A binder for this site on a Fic family protein from Eubacteriales faced a mixed chemical problem. It had to cover a largely helical surface rich in methionine and small nonpolar side chains while accommodating the acidic and basic groups around it.

Target sequence: MKRTEEQLDAKQILSVIEKYSLALDLLDAYDHQNMKRPEGGNTIYILSYQECRKVIDSMGYGESSDVFGNEKDDSFKGSIGAIYQTFAGQEVYPSLEEKAANLLYFITKNHSFSDGNKRIAAAIFLYFMDRNQALFLDGEKIISDHTLVALTIMIAESRPEEKEMMISVIMNCLK

Starting 75-residue minibinder: SIFEIFLKISLKSLSNDDGVLTPEEALELFKIMYPVNPDKFDEETIEEKLEKAYENGGPEAKELYEEFKDIVYNQ

Co-folded model of the target and the binder:
Amino acid sequence: MKRTEEQLDAKQILSVIEKYSLALDLLDAYDHQNMKRPEGGNTIYILSYQECRKVIDSMGYGESSDVFGNEKDDSFKGSIGAIYQTFAGQEVYPSLEEKAANLLYFITKNHSFSDGNKRIAAAIFLYFMDRNQALFLDGEKIISDHTLVALTIMIAESRPEEKEMMISVIMNCLK
Amino acid sequence: SIFEIFLKISLKSLSNDDGVLTPEEALELFKIMYPVNPDKFDEETIEEKLEKAYENGGPEAKELYEEFKDIVYNQ
Repeated sequence: MKRTEEQLDAKQILSVIEKYSLALDLLDAYDHQNMKRPEGGNTIYILSYQECRKVIDSMGYGESSDVFGNEKDDSFKGSIGAIYQTFAGQEVYPSLEEKAANLLYFITKNHSFSDGNKRIAAAIFLYFMDRNQALFLDGEKIISDHTLVALTIMIAESRPEEKEMMISVIMNCLK
Repeated sequence: SIFEIFLKISLKSLSNDDGVLTPEEALELFKIMYPVNPDKFDEETIEEKLEKAYENGGPEAKELYEEFKDIVYNQ
């Protein structure tokens, strides 16, 4: 039972990653015409709720669940905003890797959607990395699809006390 | 623990089940995780799970198990 659920989760998440890569190419072509990445690479892209909603909606077109991507409350907005949080004038997550790792963690853990939480977390993580032009290094994805699936499952099943360790693992996968 | 979850995912690969990770991906992720918290891989339950995977694995899973064991137990 438990092993079967993990295999089903993995196949669903992997399918989303593959479909999302195609959707990203389509969105990237449109948005790329209107975007400028700051020179020097010091400014991290500020992810908006609205663009994330567009990504989720494009995923939902092909999903079998009627409630895929339906938000239960405002926690999804909170997850996006949290990666840009400051304390005493300092960013809580100053690096790209810290922001990306915490984004994946928050969306997975907060269970913001009636259905699709893991799939959406993986897709939004990939989108964030792509908008920062950090998804590929020398033509190769910085993290394999299967590793991203494994990390997402590990987050979902992890205990809250393990957050910092989980974040460290994810960040090291992005180096 | 996240290490127990990781080992469960990895053991599916070692046992020739349709796992989440290939043996090569499991080894690479383990190399990242082991320095973060090496003490977690000395637990008796981890060794028991690895032994079962070794007994049921094909040649590639057995090679991964031996390399995994060398990393964990020859520290």

All structures were computed, and every verdict on binding is a prediction drawn from a modeled interface, not a measurement. Each design was made from, and compared with, the best so far, called the baseline. Mutations always refer to binder residues.

## Design 1: D18R/L29F/N37S

Loop residue D18 grazed target Q7, L29 in helix 2 grazed target L151, M154, V169 and C173, and loop residue N37 rested on target M165. Our model suggested that D18R/L29F/N37S hindered recognition of the target. The variant could not be placed reliably, so its contacts offered no explanation, and it was dropped.

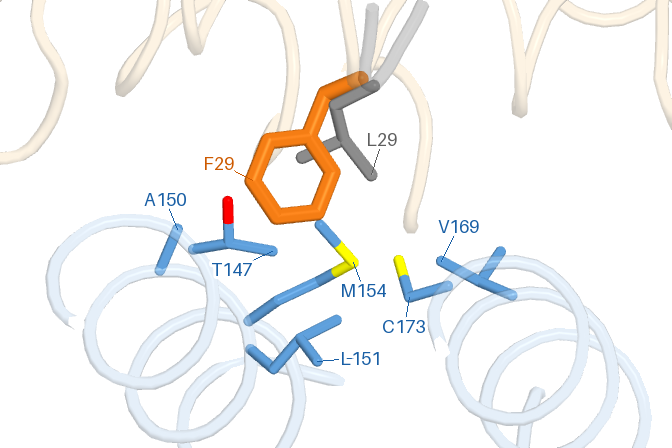
L29F near target L151, M154, V169 and C173, with the old side chain gray, the new one orange and target residues blue. Throughout, dashed lines are the polar contacts of just the one model drawn; only those that persist from model to model count as bonds in the text.

## Design 2: P35K

P35, in helix 2, had no persistent contact with the target. P35K appeared highly beneficial to predicted binding and became the baseline. The lysine only brushed target N172, while binder I9 gained contact with target A150. Proline lacks the amide hydrogen needed for helical hydrogen bonding, so its removal may have steadied the helix.

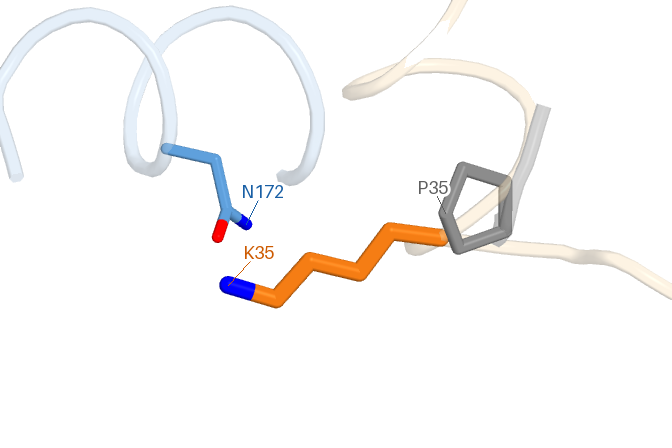
P35K beside target N172.

## Design 3: I5T

I5, in helix 1, lay against target M154 and E157. Taken alone, I5T was predicted to bind about as tightly as the baseline, and it was not kept. Threonine retained those contacts and added target I153, although binder V20 lost its backbone hydrogen bond to target H146. A smaller β-branched side chain apparently sufficed.

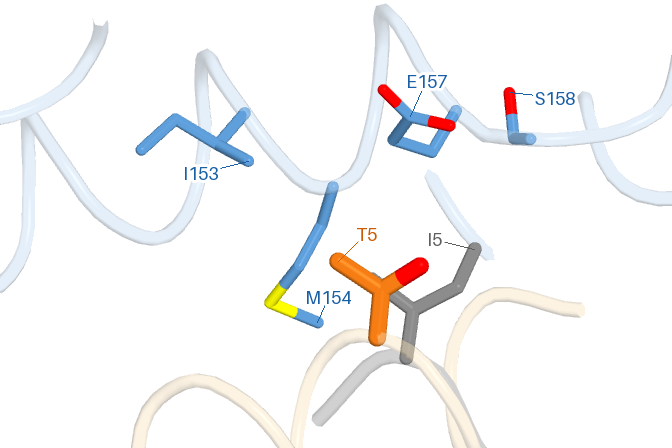
I5T among target I153, M154, E157 and S158.

## Design 4: I2R

I2, in helix 1, nestled against target S158, E162, M165 and M166, and made a backbone hydrogen bond to E162. In the model, I2R engaged the target far less strongly than the baseline did and was discarded. No dependable binding geometry emerged. Despite the nearby glutamate, a long charged side chain probably could not replace isoleucine against the methionines.

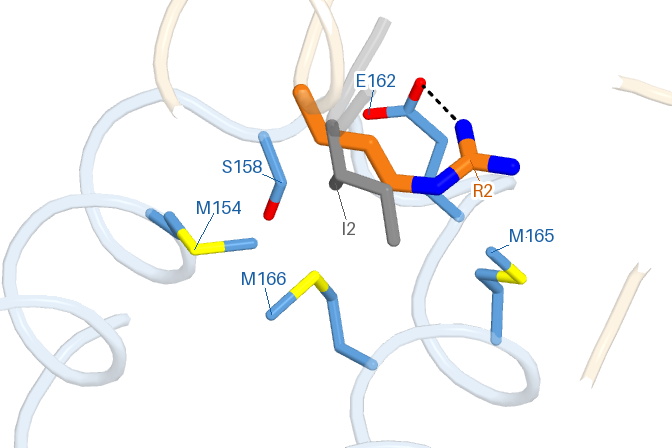
I2R near target S158, E162, M165 and M166.

## Design 5: I2E/I32G/K35Y

Besides I2 at the methionines, this design changed I32, which covered target V169, N172 and C173 from helix 2, and K35, which brushed N172. Our model suggested that I2E/I32G/K35Y severely hindered recognition, and the baseline stood. The complex was too uncertain to interpret. Lost nonpolar surface, an acid near target E162 and a helix loosened by glycine were all possible causes.

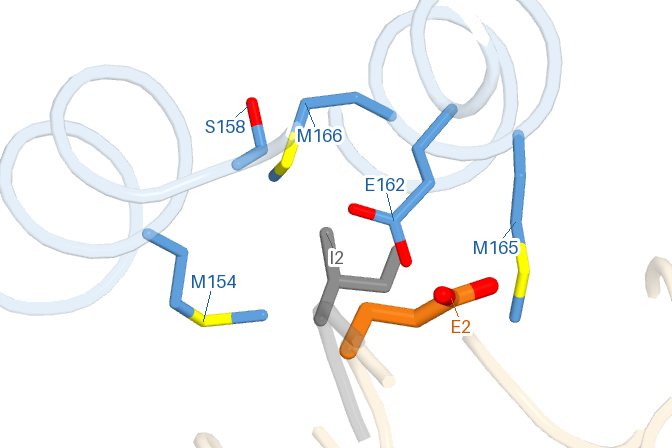
I2E, laid onto the earlier design's pose, near target E162, M165 and M166.

## Design 6: I5R/D18H/M33Y

I5 contacted target M154 and E157, D18 now formed a salt bridge with target K11, and M33 in helix 2 lay on target M154 and V169. I5R/D18H/M33Y appeared highly detrimental to predicted binding and was rejected. No trustworthy placement was found. Bulkier, more polar groups may have fitted poorly around M154, or the salt bridge may have been missed.

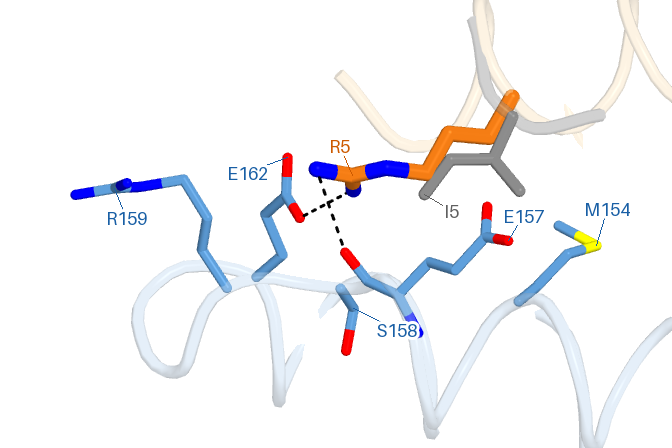
I5R near target M154, E157 and E162.

## Design 7: K8E/K12E/E25D

In helix 1, K8 and K12 formed salt bridges with target E6, and K12 also touched target R3 and hydrogen-bonded to its backbone. E25, in helix 2, hydrogen-bonded to target S144. K8E/K12E/E25D was predicted to bind more tightly and became the baseline. Both new glutamates paired with R3, D25 kept the bond to S144, and binder L29 settled against target L151. The arginine may have been a better partner than E6, but no mutation was tested separately.

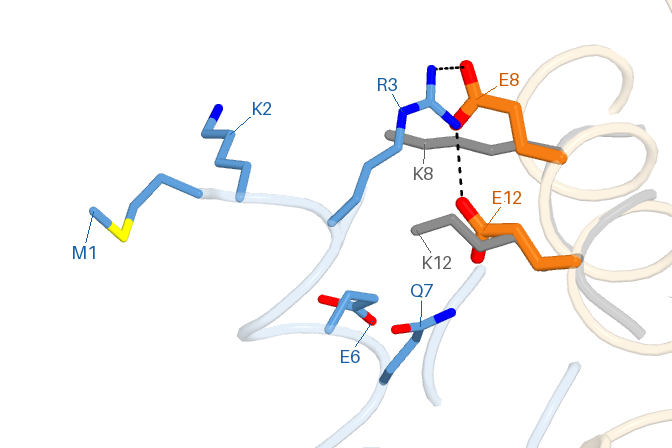
K12E and K8E near target R3 and E6.

## Design 8: E12W/D18E/V36K

E12 paired with target R3, D18 paired with target K11, and V36 in helix 2 sat against target S168 and V169. The modeled E12W/D18E/V36K variant engaged the target far less strongly and was set aside. E18 preserved its salt bridge, but W12 shifted to target Q7 and A10, K36 shifted to target N172, and binder I9 lost target A150. Giving up both a charge pair and nonpolar packing probably contributed.

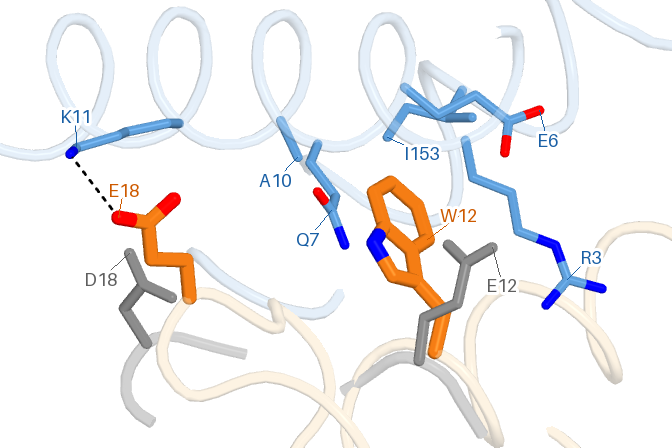
E12W and D18E near target R3, Q7, A10 and K11.

## Design 9: D25H/K35N/V36K

Along helix 2, D25 hydrogen-bonded to target S144, K35 grazed target N172, and V36 met target S168 and V169. Our model suggested that D25H/K35N/V36K hindered recognition, so it was not adopted. H25 touched target S144 and H146 without the hydrogen bond, and N35 made no lasting contact. K36 again moved to N172, now close to the like charge of target K175. Binder K40 gained target M165, but I9 again lost target A150. The repeated pattern suggested, without proof, that lysine suited position 36 poorly.

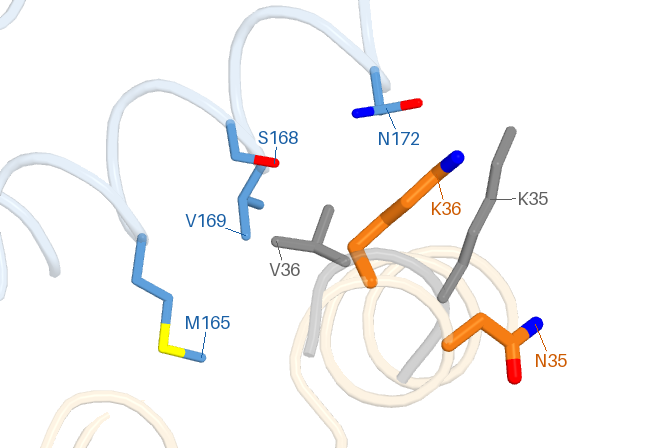
V36K and K35N near target S168, V169 and N172.

## Design 10: I5N/I9T/V36I

In helix 1, I5 contacted target M154 and E157, and I9 contacted target A150 and I153. V36 lay on target S168 and V169. I5N/I9T/V36I appeared strongly detrimental to predicted binding and was abandoned. I36 kept its partners and added target N172, and binder T22 reached target H146. However, N5 and T9 merely skimmed E157, and the salt bridges from binder E8 and D18 disappeared. The polar replacements probably loosened helix 1.

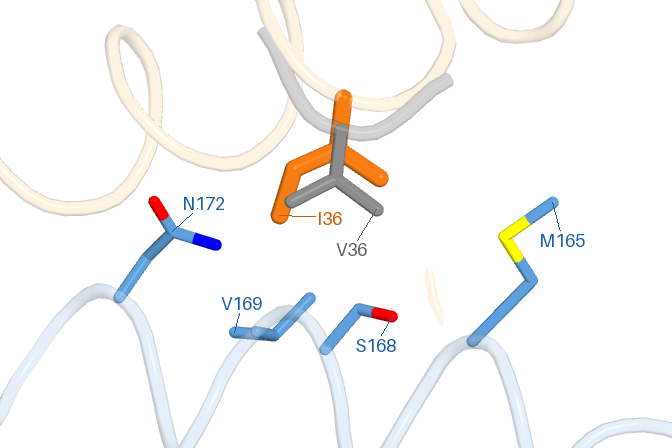
V36I near target M165, S168, V169 and N172.

## Design 11: I2T/L29Y/I32M

I2 lay against the target's methionine patch, L29 against target L151, and I32 against target V169, N172 and C173. I2T/L29Y/I32M was predicted to bind far less tightly, leaving the baseline unchanged. Its position on the target was unresolved. Altering several aliphatic contacts at once may have spoiled the fit.

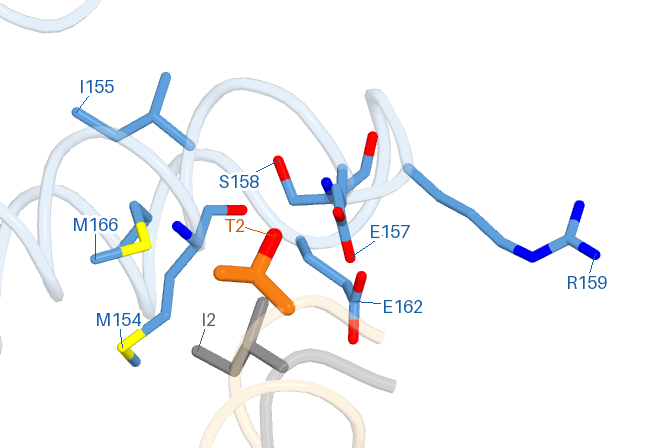
I2T, laid onto the earlier design's pose, near target S158, E162 and M166.

## Design 12: I5T/S10I/N37A

I5 touched target M154 and E157, S10 in helix 1 had no regular target partner, and N37 rested on target M165. In the model, I5T/S10I/N37A engaged the target more strongly and became the baseline. T5 and A37 kept their predecessors' contacts, I10 made none, and binder K40 gained M165. Binder I2 lost target S158, and both salt bridges to target R3 vanished. The contacts did not readily explain the gain. Since I5T had been neutral on an earlier baseline, S10I or N37A may have helped, perhaps by stabilizing the fold.

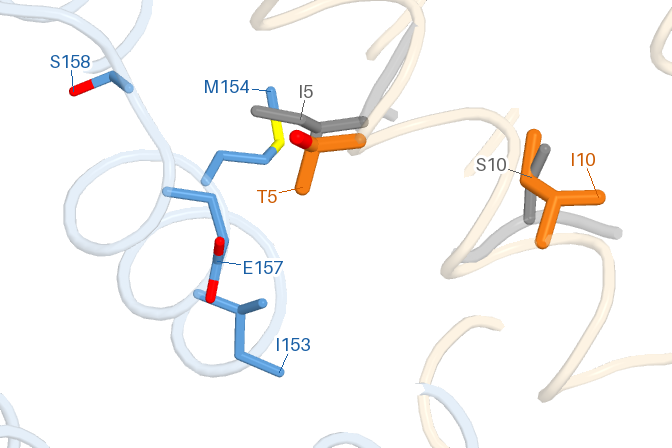
I5T and S10I, with target I153, M154, E157 and S158.

## Design 13: K52Y

K52, in helix 3, made no sustained target contact. Our model suggested that K52Y had little effect on recognition, and it was not retained. The tyrosine made none either, consistent with a position outside the interface.

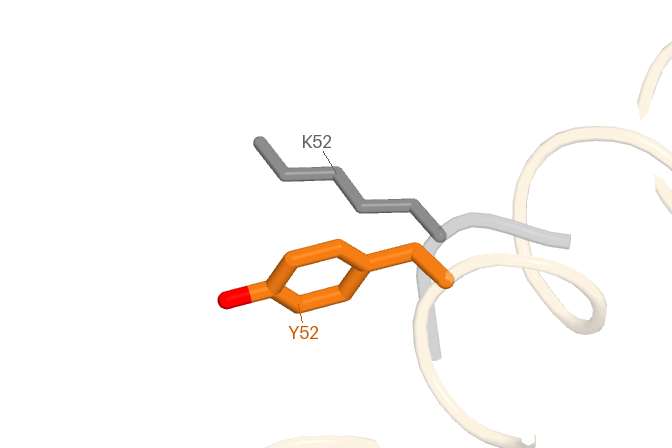
K52Y, with no target residue close enough to draw.

## Design 14: F3H

F3, in helix 1, had touched target M165 in the starting design but no longer did so consistently. F3H appeared detrimental to predicted binding and was dropped. Histidine found no target partner. Binder I2 gained target S158, M33 gained target M154, and E12 moved away from target E6, but binder F41 lost M165. The phenylalanine may have supported neighboring interface residues indirectly.

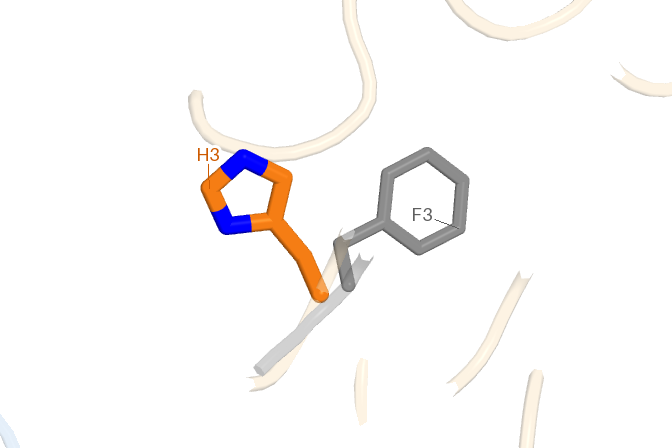
F3H, with no target residue within drawing range.

## Design 15: S1M/L21I/L29H

The terminal S1 grazed target E162, loop residue L21 lay on target A150, and L29 met target L151. S1M/L21I/L29H was predicted to bind far less tightly and was rejected. The model gave no reliable complex. Every design with an aromatic ring at position 29 had fared poorly, hinting at limited room, although each carried other mutations.

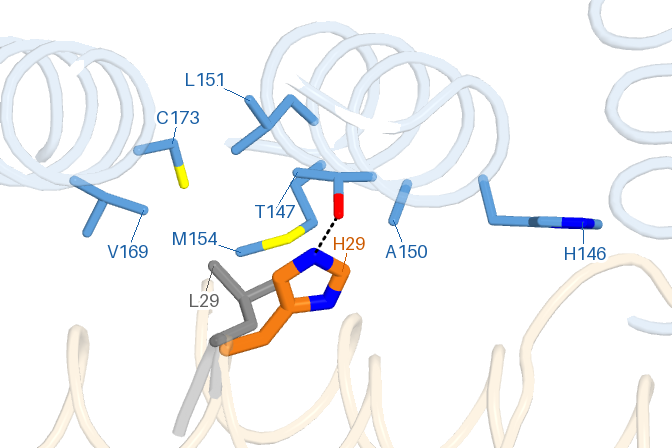
L29H near target A150, L151, M154 and V169.

## What the target favored

The best binder was design 12, which carried I5T/K8E/S10I/K12E/E25D/P35K/N37A. It had a confidently modeled interface and was predicted to bind far better than the starting design.

Final sequence: SIFETFLEIILESLSNDDGVLTPEDALELFKIMYKVAPDKFDEETIEEKLEKAYENGGPEAKELYEEFKDIVYNQ

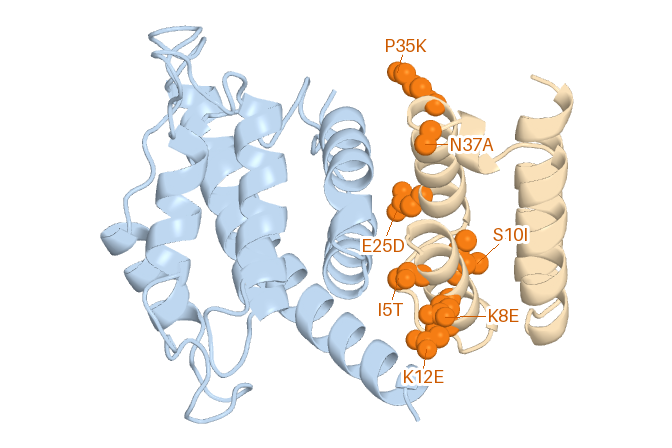
The final complex, with the target pale blue, the binder pale orange and side chains that differ from the start shown as orange spheres.

The predictions favored a largely nonpolar interface. Binder I2 covered target M165 and M166, F6 met M154, I9 and L21 met A150, and L29 met L151. Binder I32, M33 and V36 surrounded target V169, while A37, K40 and F41 added contact with M165. Position 5 accepted isoleucine or threonine, and phenylalanine was preferred to histidine at position 3.

At the edges, binder D25 hydrogen-bonded to target S144, and the backbones of I2 and V20 bonded to target E162 and H146. Glutamates at binder positions 8 and 12 arrived in a favorable combination, but ended near target E6 without their R3 salt bridges, so those pairs appeared dispensable.

The clearest features to avoid were proline at position 35 and arginine at position 2. Less certainly, because they were tested only in combination, the predictions disfavored aromatic rings at 29, lysine at 36 and polar replacements for the binder's I9 and I2.